# Reshaping a minibinder against a histone H1 domain

The target was the H15 domain of early embryonic histone H1 from the sea urchin Strongylocentrotus purpuratus.

Target sequence: AHPPAAEMVATAITELKDRNGSSLQAIKKYIATNFDVQMDRQLLFIKRALKSGVEKGKLVQTKGKGASGSFKVNV

Starting design, a 72-residue minibinder: MRPGETEAERELRAIFGPGSPAAYIRVTELIVAVRVKKILRSDSLSGEEKAREIERVLREGIERIREILRNA

The binder rested on the target through the first two of its three helices. In helix 1, Ala14, Ile15 and Phe16 covered a patch that included target Ala6, Ala10, Lys58 and Leu59. In helix 2, Val27, Leu30, Ile31 and Val34 formed a nonpolar ridge, while Arg26 and Arg35 made salt bridges with target Glu7 and Glu15, respectively.

All structures and outcomes here were computed, not measured. Each variant was compared with the parent sequence, the best design up to that point. Target residues are labelled as such; all others belong to the binder.

## 1. Positions 8, 16 and 30

Alanine 8 was changed to glutamine, phenylalanine 16 to leucine and leucine 30 to tryptophan. Ala8 had no stable contact, Phe16 lay against target Ala6, Glu7 and Ala10, and Leu30 against target Pro3 and Glu7.

Predicted binding was weaker, and the binder could not be placed reliably. Tryptophan may have been too bulky for the ridge, though its effect was not isolated.

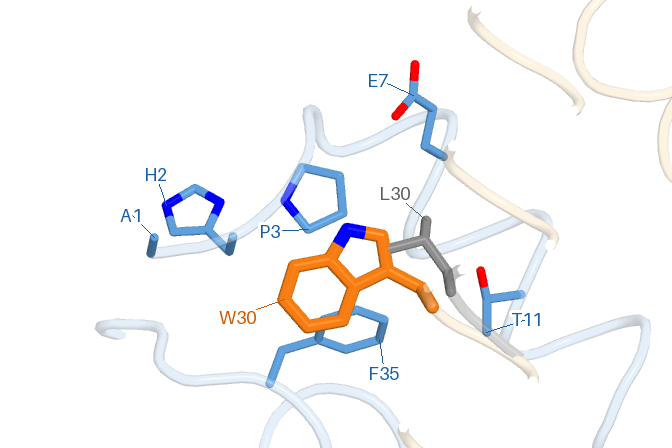
Leucine 30 to tryptophan, with the old side chain gray, the new one orange and target residues, including Pro3, Glu7 and Phe35, blue. Here and below, any dashes link polar atoms that lie close in one sampled model; the text follows the consensus of the predictions, so the two can differ.

## 2. Positions 18, 20 and 66

This variant changed proline 18 to phenylalanine and serine 20 to leucine in the loop after helix 1, and arginine 66 to glutamate in helix 3. Only Pro18 had reached the target, grazing its Lys58.

The set was predicted to be neutral and was not kept. Ala8 and Leu12 gained contact with target Thr14, but none of the new side chains found a steady partner.

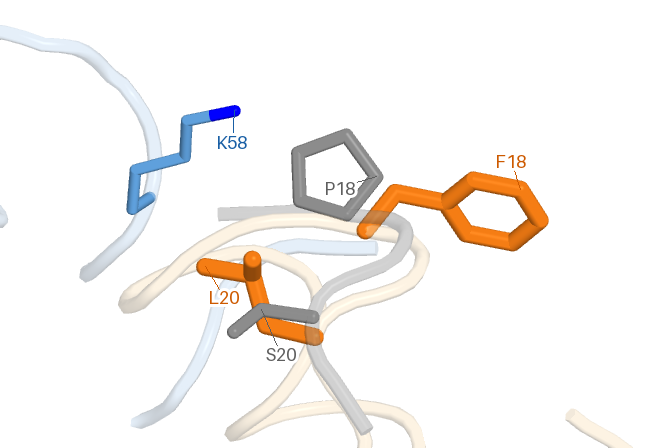
Proline 18 to phenylalanine and serine 20 to leucine, with target Lys58.

## 3. Positions 18, 27 and 64

Proline 18 went to leucine, valine 27 to isoleucine and arginine 64 to methionine. Pro18 had skimmed target Lys58, Val27 had rested on target Ala10, and Arg64 had no partner.

The combination was predicted to be deleterious. The binder shifted, Ile27 met target Glu7, and Phe16, Leu30 and Ile31 each lost some packing. Position 27 may have had little room for a larger side chain.

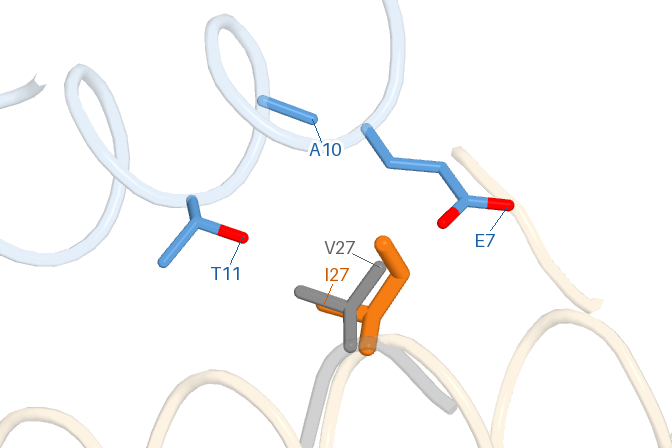
Valine 27 to isoleucine, with target Glu7, Ala10 and Thr11.

## 4. Positions 11, 27 and 34

The substitutions were glutamate 11 to serine, valine 27 to glutamine and valine 34 to histidine. The old residues had touched target Val73, Ala10 and Asn34, respectively.

Predicted binding was far weaker, with no dependable arrangement of the complex. Putting polar groups on the nonpolar ridge was a plausible cause.

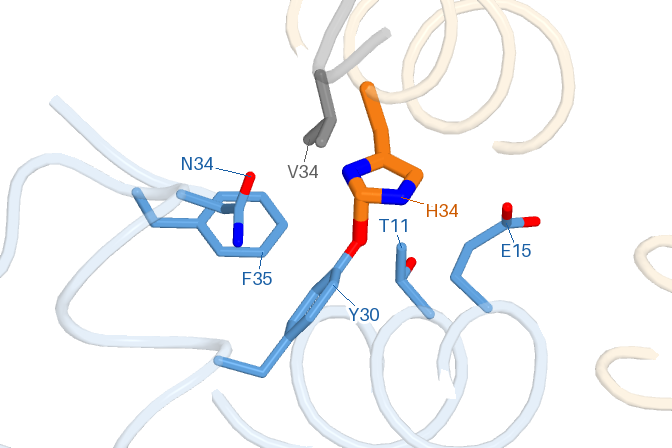
Valine 34 to histidine, with target Tyr30, Asn34 and Phe35.

## 5. Positions 4, 8, 16 and 18

Glycine 4 and alanine 8 were both changed to glutamate, phenylalanine 16 to aspartate and proline 18 to phenylalanine. Gly4 and Ala8 had lacked partners, Phe16 had covered target Ala6, Glu7 and Ala10, and Pro18 had brushed target Lys58.

This variant was predicted to be highly beneficial and became the parent sequence. The binder settled into a new position, where Glu8 and Asp16 formed salt bridges with target Arg48 and Lys56, and the binder's unchanged Glu7 paired with target Arg41. Phe18 lay against target Ala10, Lys58 and Leu59, while Glu4 stayed free.

Acidic groups apparently matched the basic surface while Phe18 took over the nonpolar patch. Phe18 had found no partner in variant 2, so its role probably depended on the accompanying substitutions.

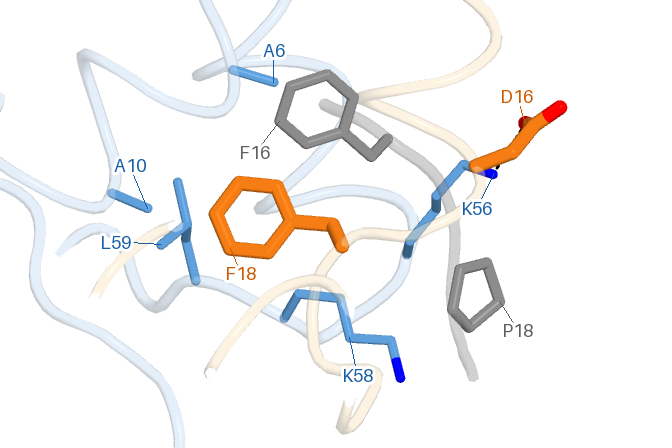
Phenylalanine 16 to aspartate and proline 18 to phenylalanine, with target Ala10, Lys56, Lys58 and Leu59, the old binder overlaid on the new pose.

## 6. Positions 12, 22 and 66

Leucine 12 went to arginine, alanine 22 to glutamate and arginine 66 to glutamate, one in each helix. None had touched the target steadily.

Predicted binding was stronger, and all three were carried forward. The new residues made no stable contacts either, so the interface did not explain the gain.

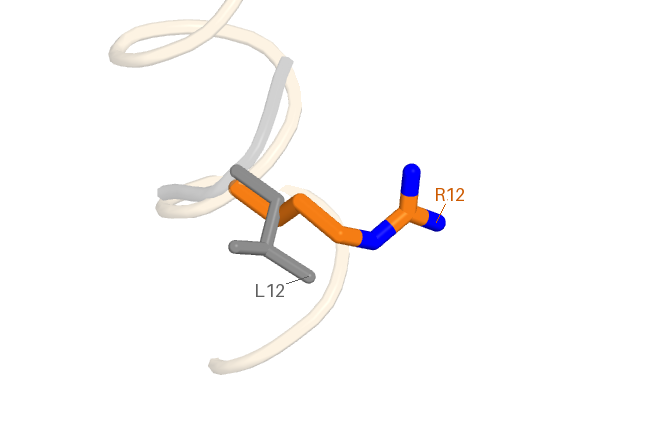
Leucine 12 to arginine, with no target residue near enough to draw.

## 7. Position 15

Isoleucine 15 was changed to alanine. Its side chain had met target Ala49, and its backbone had hydrogen-bonded to target Lys56.

The substitution was predicted to be tolerated, leaving the parent sequence in place. Ala15 only grazed target Ala6, Ser52 and Lys56, while Arg10 and Glu11 gained hydrogen bonds. The bulk of isoleucine seemed dispensable.

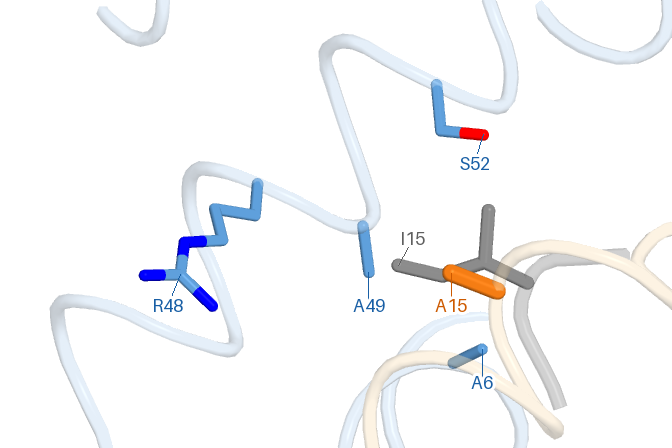
Isoleucine 15 to alanine, with target Ala6, Arg48, Ala49 and Ser52.

## 8. Positions 27, 30 and 35

In helix 2, valine 27 went to glycine, leucine 30 to asparagine and arginine 35 to tryptophan. Val27 had covered target Ala10 and Thr11, Leu30 had covered target Pro3 and Glu7, and Arg35 had paired with target Glu15.

Together they were predicted to be severely damaging. Gly27 scarcely reached target Thr11, and Ile31 lost target Thr14. Asn30 and Trp35 hydrogen-bonded to target Glu7 and Glu15, probably a poor exchange for nonpolar packing and a salt bridge. Glycine also tends to destabilize helices.

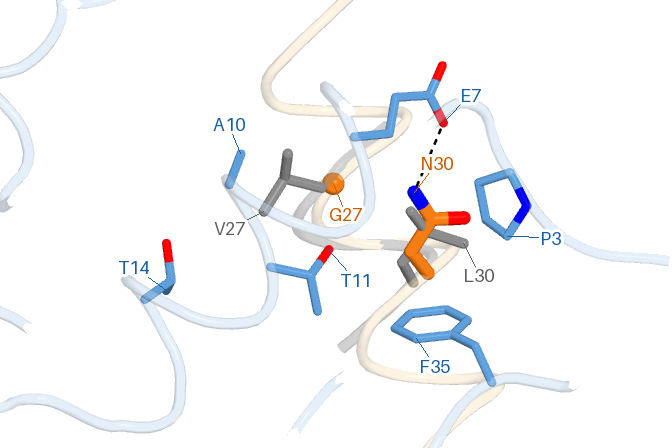
Leucine 30 to asparagine and valine 27 to glycine, with target Pro3, Glu7, Ala10 and Thr11.

## 9. Positions 16, 29 and 38

This variant changed aspartate 16 to lysine, glutamate 29 to arginine and lysine 38 to arginine. In the parent model, the Asp16 backbone had bonded to target Lys56, Glu29 was free, and Lys38 had brushed target Asn34.

Predicted binding was about the same, and nothing was kept. Lys16 preserved the backbone hydrogen bond, which may explain why reversing the charge mattered little. Arg38 lightly touched target Glu15.

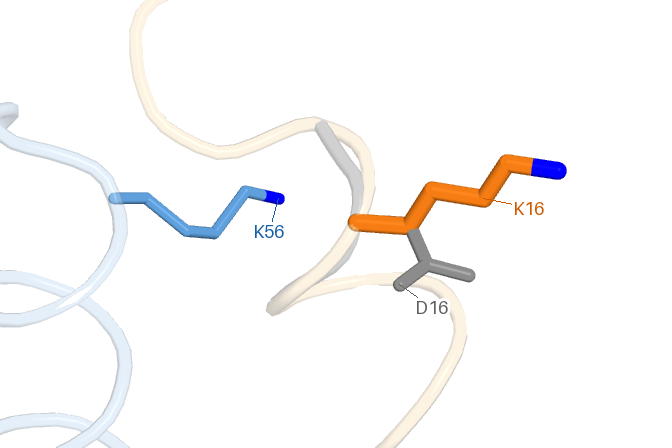
Aspartate 16 to lysine, with target Lys56.

## 10. Positions 20, 38 and 58

Serine 20 went to glutamate, lysine 38 to glutamine and leucine 58 to phenylalanine. Only Lys38 had made contact, faintly, with target Asn34.

The variant was predicted to be neutral and was set aside. Gln38 hydrogen-bonded to target Asn34, but such a bond at the rim may gain little because water competes for it.

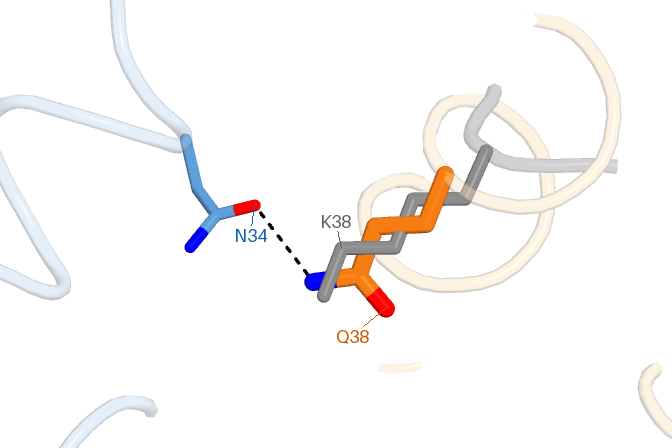
Lysine 38 to glutamine, with target Asn34.

## 11. Positions 8, 10 and 27

The substitutions were glutamate 8 to isoleucine, arginine 10 to tryptophan and valine 27 to asparagine. Glu8 had engaged target Phe45 and Arg48, Arg10 target Pro4, and Val27 target Ala10 and Thr11.

Predicted binding was much weaker. The binder moved, Ile8 found no partner, and Glu7 traded target Arg41 for target Arg48. Trp10 stayed on target Pro4. Asn27 hydrogen-bonded to target Thr11 and the backbone of target Glu7, so a polar residue on the ridge may have encouraged a poorer placement.

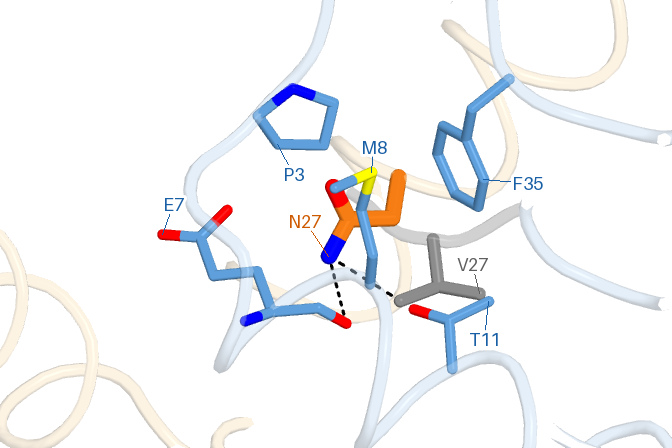
Valine 27 to asparagine, with target Pro3, Glu7 and Thr11, the old binder overlaid on the new pose.

## 12. Positions 17, 34 and 37

Glycine 17 was changed to aspartate, valine 34 to lysine and lysine 37 to serine. Gly17 had skimmed target Lys56, Val34 had rested on target Asn34 and Phe35, and Lys37 had bonded to the backbone of target Asn34.

The set was predicted to be strongly deleterious. Lys34 kept the packing and took over that bond, but Ser37 lost touch and Val27 left target Thr11. Placing a charge against target Phe35 may have been costly, as may losing a flexible glycine at the end of helix 1.

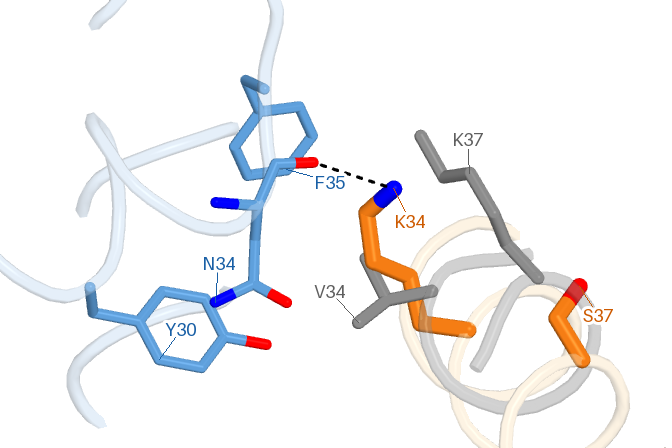
Valine 34 to lysine and lysine 37 to serine, with target Tyr30, Asn34 and Phe35.

## 13. Position 8

Glutamate 8, which had lain against target Phe45 and paired with target Arg48, was changed to leucine.

This was predicted to be tolerated, though it was not adopted. Leu8 gave up the salt bridge but stayed on target Phe45, suggesting that charge here was optional in this parent sequence.

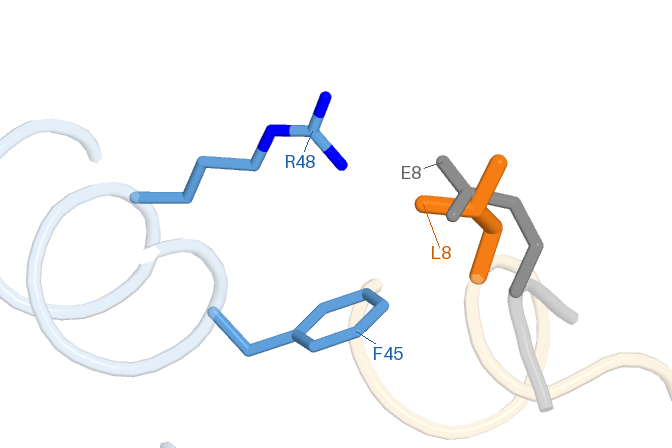
Glutamate 8 to leucine, with target Phe45 and Arg48.

## 14. Positions 10, 18 and 26

Arginine 10 went to valine, phenylalanine 18 to aspartate and arginine 26 to lysine. Arg10 had touched target Pro4, Phe18 had covered target Gly53, Lys58 and Leu59, and Arg26 had paired with target Glu7.

Predicted binding fell sharply, and no trustworthy placement emerged. Replacing an aromatic ring with a small charged group on a nonpolar patch was a likely cause, although the other substitutions may have contributed.

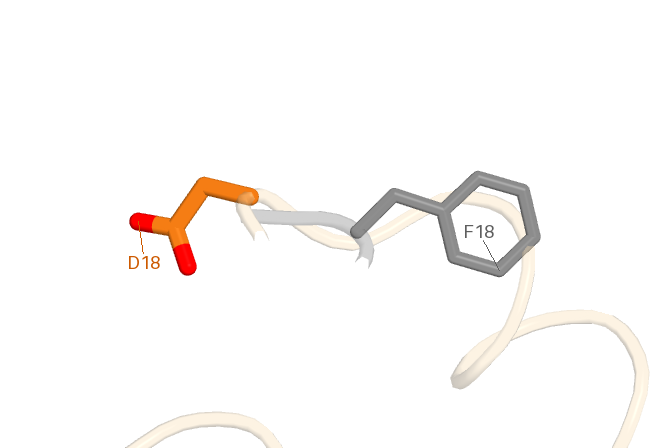
Phenylalanine 18 to aspartate, the old binder overlaid on the new pose, with no target residue near enough to draw.

## 15. Position 8

Glutamate 8, the partner of target Phe45 and Arg48, was changed to tyrosine.

Predicted binding was slightly weaker. Tyr8 held neither contact, and Glu7 lost its salt bridge with target Arg41. The rigid ring perhaps fitted beside target Phe45 less easily than glutamate or leucine.

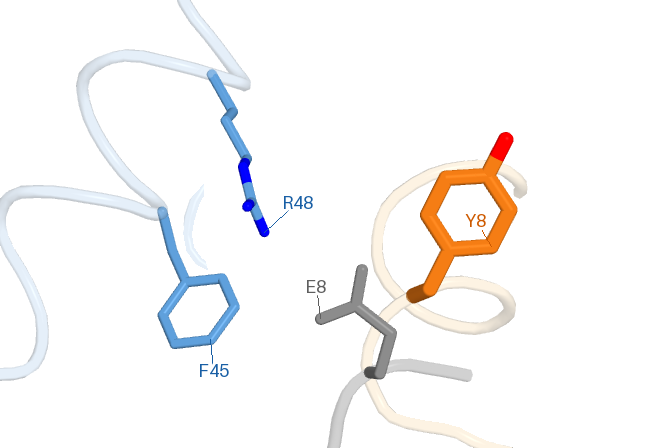
Glutamate 8 to tyrosine, with target Phe45 and Arg48.

## 16. Positions 7, 37 and 38

This variant changed glutamate 7 to serine, lysine 37 to asparagine and lysine 38 to serine. Glu7 had engaged target Arg41 and Phe45; Lys37 had bonded to target Asn34, which Lys38 grazed.

The outcome was predicted to be neutral, and the parent sequence stood. None of the new residues held a contact, which suggested that these peripheral interactions were expendable.

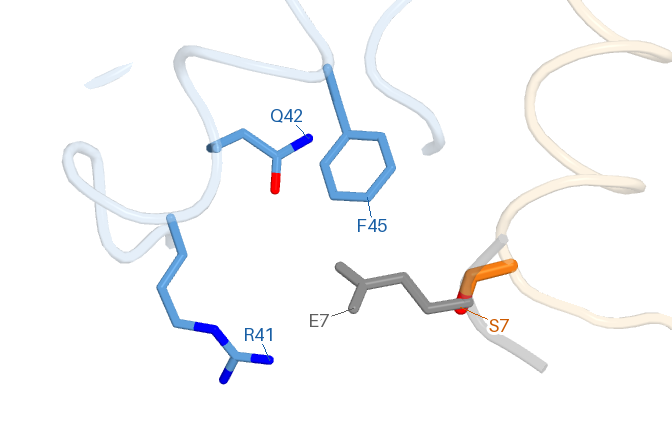
Glutamate 7 to serine, with target Arg41, Gln42 and Phe45.

## 17. Positions 11, 30, 35 and 37

Glutamate 11 went to leucine, leucine 30 to valine, arginine 35 to glutamate and lysine 37 to tyrosine. Glu11 had sat among target Pro4, Ala5 and Phe45, hydrogen-bonding to that alanine's backbone. Leu30 had met target Pro3 and Glu7, Arg35 target Glu15, and Lys37 target Asn34.

The combination was predicted to be very damaging, and the binder's position became uncertain. Leucine cannot form glutamate's hydrogen bond, valine has a shorter reach, and Glu35 could have repelled target Glu15; any of these may have mattered.

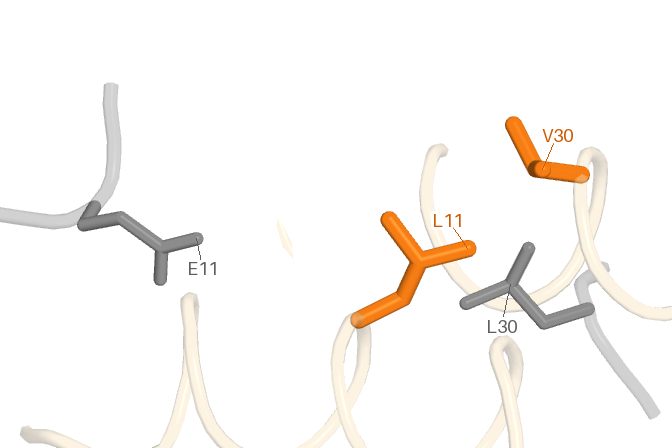
Glutamate 11 to leucine and leucine 30 to valine, the old binder overlaid on the new pose, with no target residue near enough to draw.

## 18. Position 15

Isoleucine 15 was changed to glutamate. It had rested on target Ala49, with its backbone bonded to target Lys56.

The substitution was predicted to be advantageous and entered the parent sequence. Glu15 retained target Ala49 and added packing and a salt bridge with target Arg48. Since alanine had been neutral here, the gain probably came from the new charge pair more than from removing isoleucine.

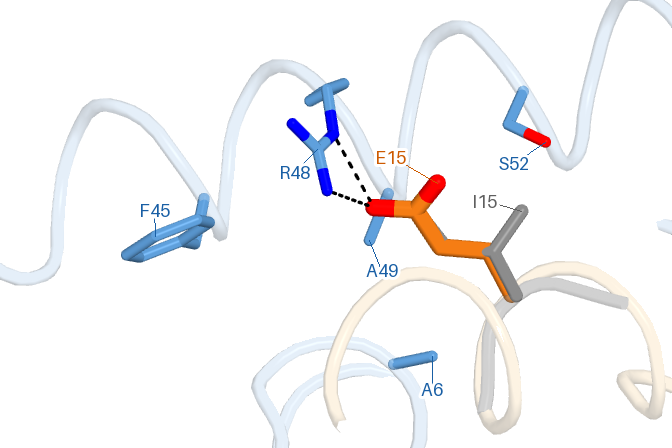
Isoleucine 15 to glutamate, with target Phe45, Arg48 and Ala49.

## 19. Position 10

Arginine 10 was changed to tyrosine. It had lain on target Pro4 and hydrogen-bonded to the backbone of target His2.

Predicted binding was essentially unchanged, so arginine stayed. Tyr10 reproduced both interactions and also touched target Pro3, which suggested that a positive charge was unnecessary here.

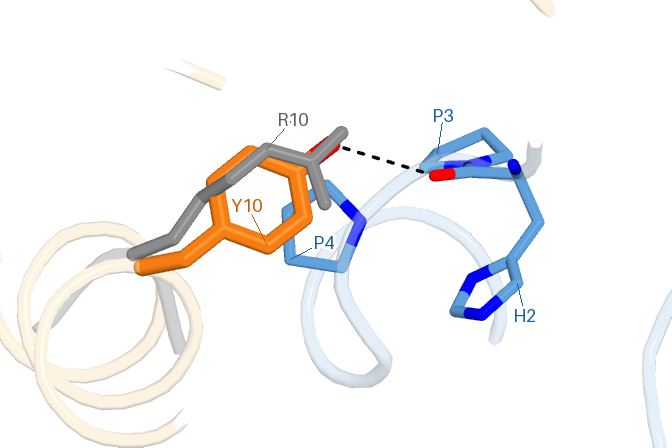
Arginine 10 to tyrosine, with target His2, Pro3 and Pro4.

## The final design and what the target favors

Variant 18 was the best overall, with predicted binding far stronger than at the start and a confidently modelled interface. It combined the substitutions of variants 5 and 6 with isoleucine 15 to glutamate.

Final sequence: MRPEETEEERERRAEDGFGSPEAYIRVTELIVAVRVKKILRSDSLSGEEKAREIERVLREGIERIEEILRNA

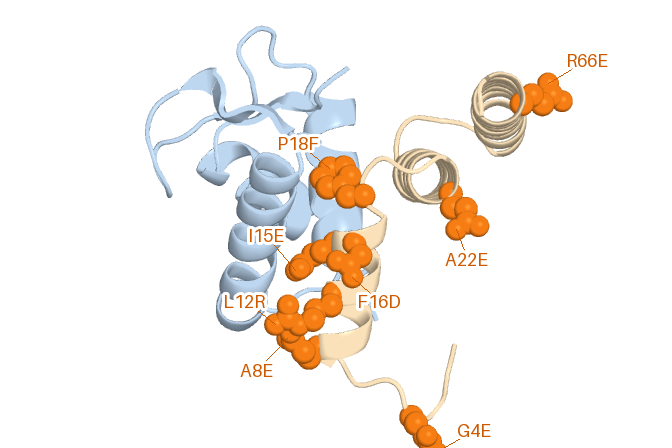
The final complex, with the target pale blue, the binder pale orange and side chains that differ from the start as orange spheres.

The predictions favored an acidic helix 1 facing target Arg41, Arg48 and Lys56. Glutamate at position 15 had the clearest support, whereas the charges at 7, 8 and 16 could each be given up. Glu11 fitted against target Pro4, Ala5 and Phe45, and position 10 accepted arginine or tyrosine.

They also favored nonpolar packing: phenylalanine at 18 against target Ala10, Lys58 and Leu59, and an aliphatic ridge of Val27, Leu30, Ile31 and Val34, flanked by Arg26 and Arg35 facing target Glu7 and Glu15. Variants that resized the ridge or made it polar, or put an acid at 18 or 35, all fared worse, although always with other substitutions present. The predictions argued against those changes and, mildly, against tyrosine at 8.